# Shaping a minibinder against an algal profilin

A histidine sits on a strand of profilin from Tetradesmus obliquus, among nonpolar side chains and beside a helix. This surface and its neighbouring loops were the site for a helical minibinder of 66 residues. All structures and binding effects here were computed, and none was measured.

Target sequence: MVAGWSHTFSGLQERGLITGFAYITANGVSQPVTGPFVNECASGAASPQLQGIVAAAAAPEAPTSFDLWGTKLITLHHGNSCFMAVPTRSTGGGSNDGIVAVKAPNGVLLASFNKPTLPTIALTAVQEAAAAAFKRKRSPGDEGER

Starting binder: QSAEDAAEERRLQAELEVLERMFRRVYRRFESMDEDDPKYERVLRRLRRLFRMILRVMDRIKRARQ

Folding the sequences together gives this model.
């Protein structure tokens, strides 16, 4: 599409590293929205549960557990600019995605992941993709050093 | 670059592989545990610690490559 972030995150999804993505800014939900985030963003606004995760990505404290996608997730990592949680014990055999949230200049990038992607791989892949995506957008005529 | 820098990076990569194997094993156990299991909190704490260790090693590798 138009934005470099969506191309980069679509690439991660095509490689099977993530199962979906969304980008939430002060202006609301950016397009495109894929995977498990489609229903959470159906009205053009993030669901209350998802809004809480966006806030946690930038906050000094984060919940130890929360509900999303009809499942209970538990926080594995909360950094200065990121947040990552995984589902508790899976029952019923349905999709049980974890979530990564990474702070970006104008909002929060979200990605879902599932087996076989491990949480450490998901977080680092999303962080690297976010950094790459916004480096080009920062200064079209005067790019920063990488 | 230098032989010393290359050796350090190889050492860090080996450490990362060990930590990732440990993380995978603990994570598989965590996925199968009921929250009521008396060891649940201990396993979760170990998982979080391994996660942080892996991130620190990855950061060291990144810095060594600059």
């Amino acid at each position: 599409m138009v934005a470099g972030w969506s191309h980069t995150f679509s690439g991660l999804q095509e490689r099977g590293l993530i199962t979906g993505f969304a980008y939430i800014t002060a202006n609301g939900v950016s397009q495109p929205v894929t995977g498990p985030f489609v229903n959470e963003c159906a009205s053009g606004a993030a669901s209350p549960q998802l809004q809480g995760i966006v806030a946690a990505a930038a906050a000094p404290e984060a919940p130890t557990s929360f509900d999303l996608w009809g499942t209970k997730l538990i926080t594995l990592h909360h950094g200065n600019s990121c947040f990552m949680a995984v589902p508790t014990r899976s029952t019923g055999g349905g999709s049980n995605d974890g979530i990564v949230a990474v702070k970006a200049p104008n909002g929060v990038l979200l990605a879902s992941f599932n087996k076989p992607t491990l949480p450490t791989i998901a977080l680092t892949a999303v962080q690297e993709a976010a950094a790459a995506a916004f480096k080009r957008k920062r200064s079209p005529g005067d790019e920063g050093e990488r | 670059q230098s032989a010393e820098d290359a050796a350090e990076e190889r050492r860090l990569q080996a450490e990362l592989e060990v930590l990732e194997r440990m993380f995978r094993r603990v994570y598989r156990r965590f996925e199968s545990m009921d929250e009521d299991d008396p060891k649940y909190e201990r396993v979760l704490r170990r998982l979080r610690r391994l996660f942080r260790m892996i991130l620190r090693v990855m950061d060291r590798i990144k810095r060594a490559r600059q």

Each mutant was made from, and compared with, the working design, meaning the best binder up to that point.

## 1. F51H

Binder Phe51, in the second helix, lay against target His77, Met84, Pro119, Thr120 and Leu123. Replacing it was predicted to improve binding greatly, and this mutant became the working design. His51 kept touching His77, Met84 and Thr120 while hydrogen bonding to His77 and Thr120. Its ring probably satisfied polar groups that phenylalanine could only cover.

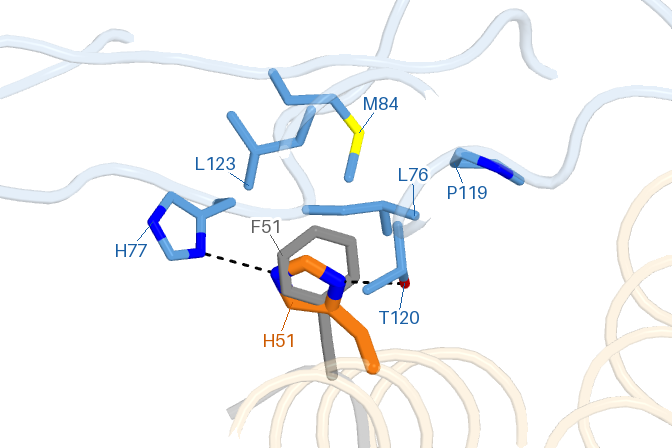
F51H near target His77, Met84 and Thr120, with the old side chain gray, the new one orange and target residues blue. Here and below, any dashes link polar atoms that lie close in one sampled model; the text goes by what most predictions agree on, which may be fewer bonds.

## 2. E20G + E31Q

In the binder's first helix, Glu20 touched target Leu118, and Glu31 formed a salt bridge with target Lys115. The pair was predicted to improve binding, and both mutations were carried forward. Gly20 scarcely reached Leu118, while Gln31 settled against target Thr88, Arg89 and Ser90 and hydrogen bonded to the backbone of Pro87 and Arg89. A neutral amide may suit that loop, but neither mutation was tested alone.

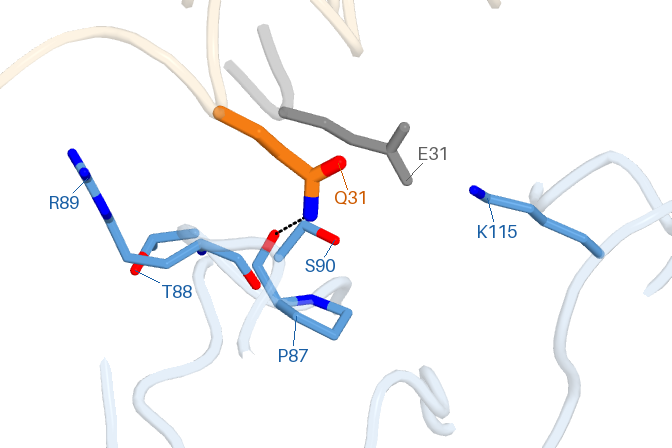
E31Q with target Pro87, Thr88, Arg89, Ser90 and Lys115.

## 3. L47W + I54R

Binder Leu47 rested on target Leu76, and binder Ile54 on target Thr120. The prediction was that these mutations would severely impair binding, so they were dropped. No reliable bound arrangement emerged. A bulky ring or a new charge could have disrupted the fit, but their effects could not be separated.

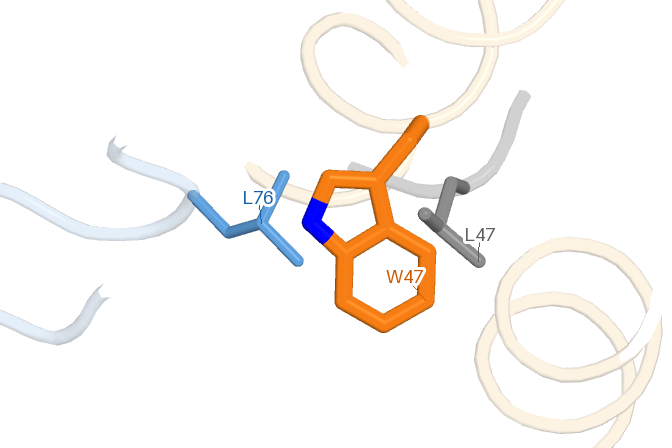
L47W beside target Leu76.

## 4. R48L

Binder Arg48 touched target Leu76 and hydrogen bonded to the backbone of Thr75. Leucine left predicted binding about the same and was not adopted. It kept the Leu76 contact without the hydrogen bond, suggesting that this bond was dispensable.

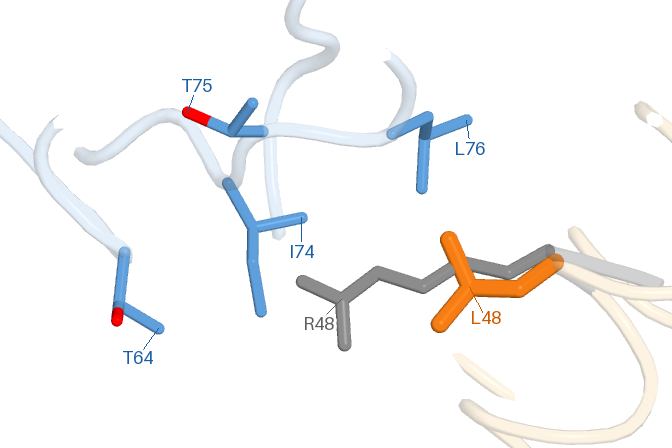
R48L near target Ile74, Thr75 and Leu76.

## 5. H51L + M58Y

Binder His51 hydrogen bonded to target His77 and Thr120, while binder Met58 lay along target Thr120, Ile121 and Thr124. Together the mutations were predicted to impair binding, and both were discarded. Leu51 touched target Leu76, His77 and Thr120 without hydrogen bonding. Tyr58 met Thr124 and hydrogen bonded to target Glu128. Losing histidine's polar contacts was a plausible cause, though tyrosine may have contributed.

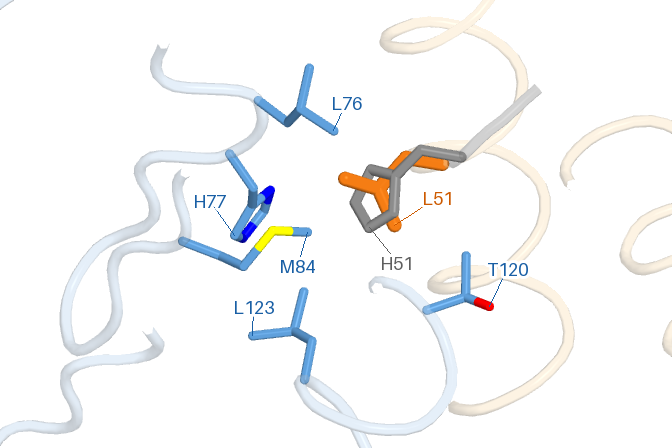
H51L among target Leu76, His77, Met84 and Thr120.

## 6. S32G

Binder Ser32, late in the first helix, only grazed target Arg89. With glycine, predicted binding hardly changed, so serine stayed. Gly32 was equally marginal, and the salt bridge from binder Asp34 to Arg89 disappeared, apparently at little cost.

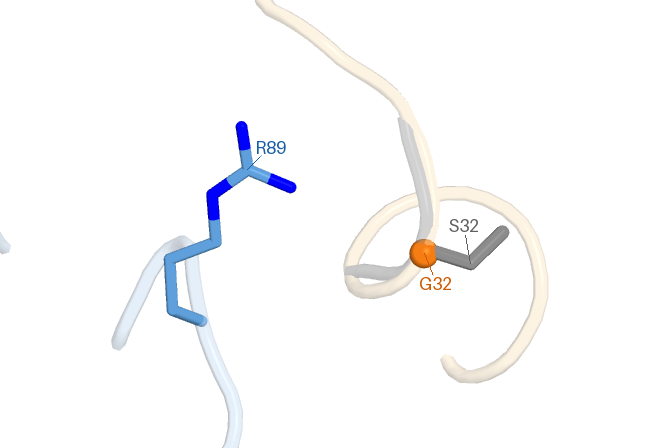
S32G beside target Arg89.

## 7. F30L

The ring of binder Phe30 contacted target Ile74 and Thr88. Leucine was predicted to make little difference to binding and was not kept. Leu30 only brushed Thr88, and binder Gln31 lost its hydrogen bonds to the target backbone. That tolerance suggested those bonds did not by themselves explain the second mutant's gain.

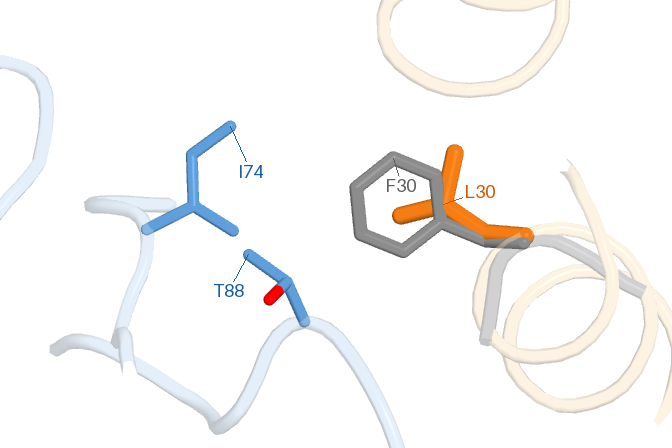
F30L with target Ile74 and Thr88.

## 8. F23H + R48K

Binder Phe23 nestled against target Leu76, Leu118 and Pro119, and binder Arg48 touched Leu76 and bonded to the target's Thr75 backbone. This combination was predicted to impair binding and was set aside. His23 traded Leu76 for target Thr120, while Lys48 kept only Leu76. Binder Arg24 and Tyr27 also lost hydrogen bonds to the target backbone. Since R48L had been tolerated, the polar histidine among nonpolar neighbours was the likelier cause, though it was not isolated.

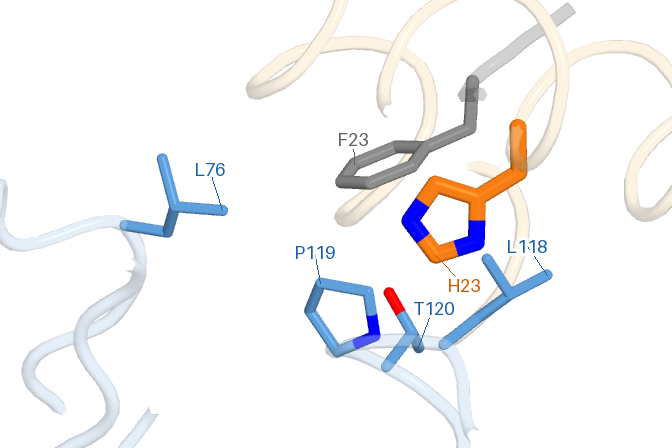
F23H with target Leu76, Leu118, Pro119 and Thr120.

## 9. R24K

Binder Arg24 leaned on target Leu118 and hydrogen bonded to the backbone of Pro116. Predicted binding held steady with lysine, and arginine was retained. Lys24 preserved only the Leu118 contact, so the hydrogen bond probably added little.

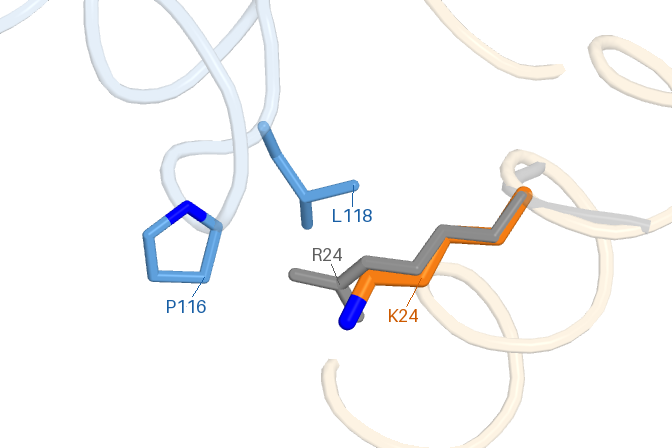
R24K near target Pro116 and Leu118.

## 10. Y40W + L55Y

Binder Tyr40 made glancing contact with target Ile74 and Thr88, and binder Leu55 touched target Thr120. The larger rings were predicted neither to improve nor to impair binding appreciably, and were not adopted. Trp40 reached Ile74, while Tyr55 spread over target His77, Thr120, Leu123 and Thr124 and hydrogen bonded to Gln127. The contacts did not explain why broader coverage brought no gain.

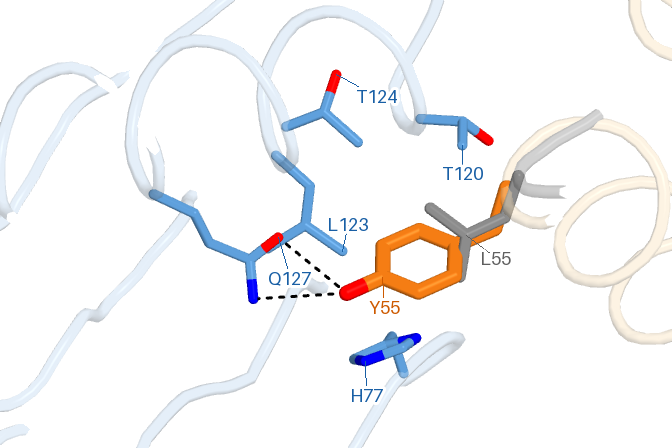
L55Y with target His77, Thr120, Leu123, Thr124 and Gln127.

## 11. L47Y

Binder Leu47, a helical turn from His51, sat against target Leu76. Tyrosine was predicted to impair binding sharply and was rejected. It still touched Leu76, but binder Phe23 no longer did, and binder Arg24 and Tyr27 lost their hydrogen bonds to the target backbone. The large ring probably crowded the first helix, consistent with the earlier mutant containing Trp47.

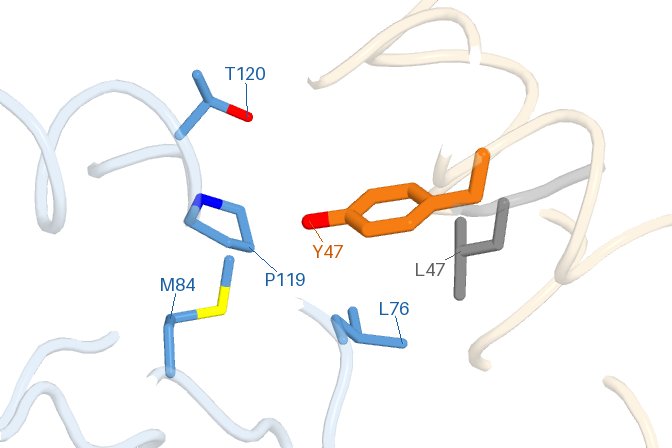
L47Y near target Leu76, Met84, Pro119 and Thr120.

## 12. R24E + L44F

Binder Arg24 contacted target Leu118 and the Pro116 backbone, while binder Leu44 touched target Ile74. Little change in binding was predicted, and the working design stood. Glu24 kept only Leu118, Phe44 covered target Ile74 and Leu76, and binder Phe23 lost Leu118. Both positions seemed permissive, although opposing effects could have cancelled.

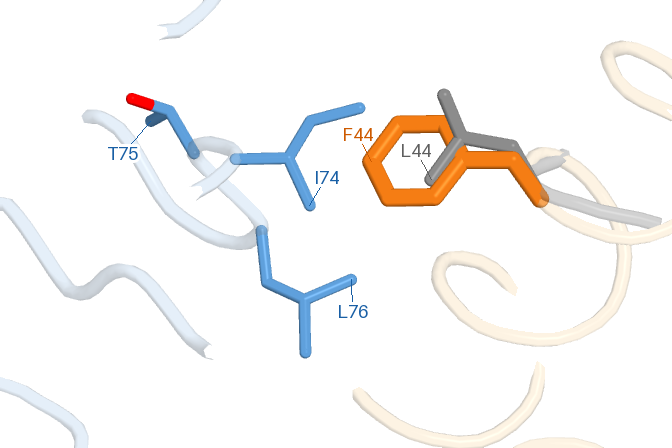
L44F with target Ile74, Thr75 and Leu76.

## 13. Y27A + L44I

Binder Tyr27 lay on target Val86 and hydrogen bonded to the Pro87 backbone, and binder Leu44 met target Ile74. Predicted binding was essentially unchanged, so neither mutation was kept. Ile44 maintained its contact, but Ala27 had no persistent partner, and binder Gln31 lost contact with target Thr88 and Arg89. Coverage of this loop appeared to matter little.

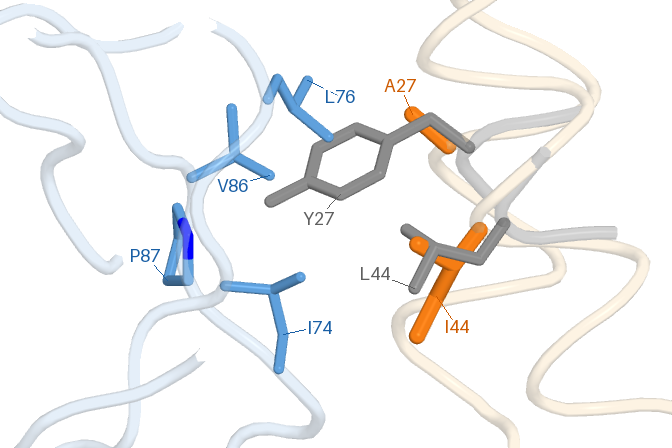
Y27A + L44I with target Ile74, Leu76, Val86 and Pro87.

## 14. R24I

Binder Arg24 linked target Leu118 with the Pro116 backbone. Isoleucine had no clear effect on predicted binding and was passed over. Like lysine and glutamate, it touched Leu118 without the hydrogen bond, suggesting that charge mattered little here.

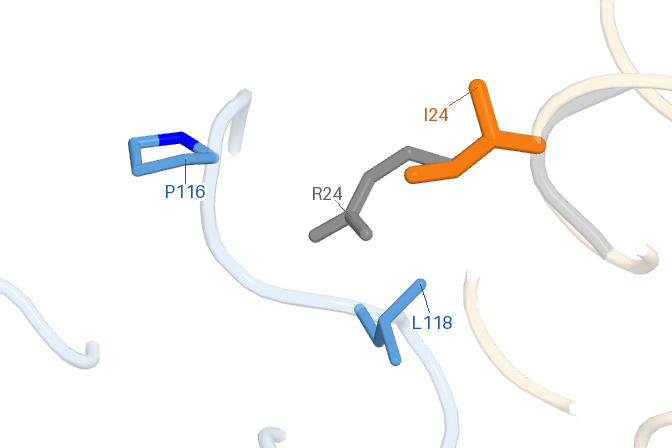
R24I beside target Pro116 and Leu118.

## 15. F23Y + Y27F

Binder Phe23 touched target Leu76, Leu118 and Pro119, while binder Tyr27 engaged target Val86 and the Pro87 backbone. The exchange left predicted binding roughly level and was not carried forward. Tyr23 kept the same neighbours, and Phe27 rested on Val86 and Pro87 without hydrogen bonding. Either six-membered ring seemed adequate at these positions.

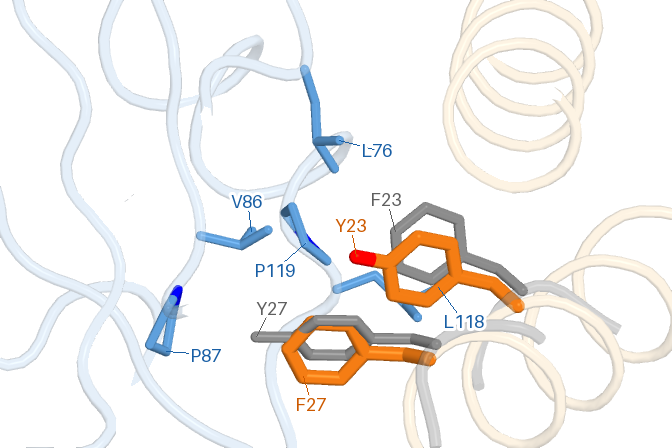
F23Y + Y27F with target Leu76, Val86, Pro87, Leu118 and Pro119.

## 16. H51F

Binder His51 touched target Met84 and hydrogen bonded to His77 and Thr120. Restoring phenylalanine was predicted to impair binding, so histidine remained. Phe51 reached more widely, adding target Leu76, Pro119 and Leu123, but made no hydrogen bonds. This single reversal supported the inference that polar pairing mattered more here than extra nonpolar contact.

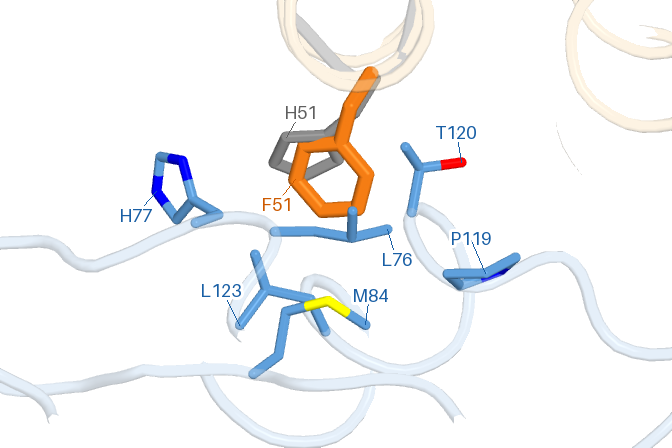
H51F among target Leu76, His77, Met84, Pro119, Thr120 and Leu123.

## 17. Q31K

Binder Gln31 lay along target Thr88, Arg89 and Ser90, bonding to the Pro87 and Arg89 backbone. Lysine gave about the same predicted binding and was not adopted. It kept Thr88 and hydrogen bonded to target Asn96 instead, so the loop apparently accepted different polar arrangements.

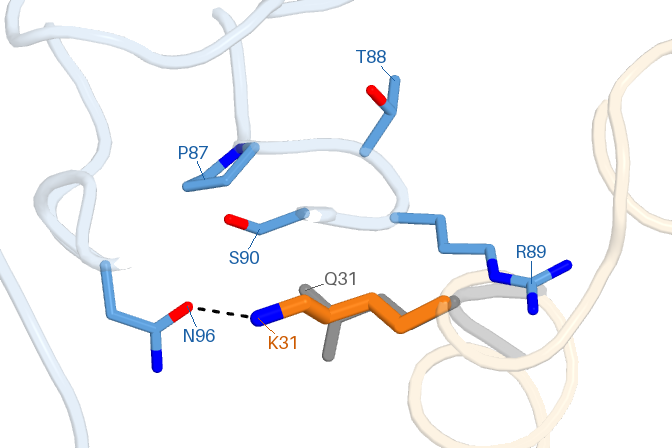
Q31K with target Pro87, Thr88, Arg89, Ser90 and Asn96.

## The final design and what the target favors

The best design was the second mutant, carrying E20G + E31Q + F51H. It was predicted to bind far better than the starting binder, with a confidently modelled interface.

Final binder: QSAEDAAEERRLQAELEVLGRMFRRVYRRFQSMDEDDPKYERVLRRLRRLHRMILRVMDRIKRARQ

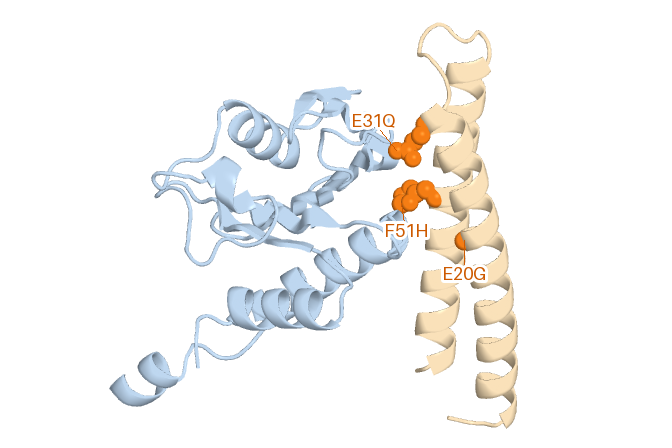
The final complex, with the target pale blue, the binder pale orange and side chains that differ from the start as orange spheres.

The predictions favored histidine at binder position 51, where it could hydrogen bond to target His77 and Thr120. Nearby, they favored a compact leucine at binder position 47 against target Leu76, and phenylalanine or tyrosine at binder position 23 against target Leu76, Leu118 and Pro119. Binder Ile54, Leu55 and Met58 supplied nonpolar cover for the target helix around Thr120.

Gly20 and Gln31 helped the binder as a pair, and lysine served about equally at position 31. Binder positions 24, 27, 30, 32, 44 and 48 tolerated the replacements tried, often despite lost hydrogen bonds or salt bridges.

The predictions argued most clearly against a large aromatic ring at binder position 47 and a purely nonpolar side chain at 51. Histidine at 23, arginine at 54 and tyrosine at 58 also warranted caution, though each appeared only alongside another mutation. Overall, the predictions favored a polar partner for target His77 and Thr120, surrounded by nonpolar side chains that fit without crowding.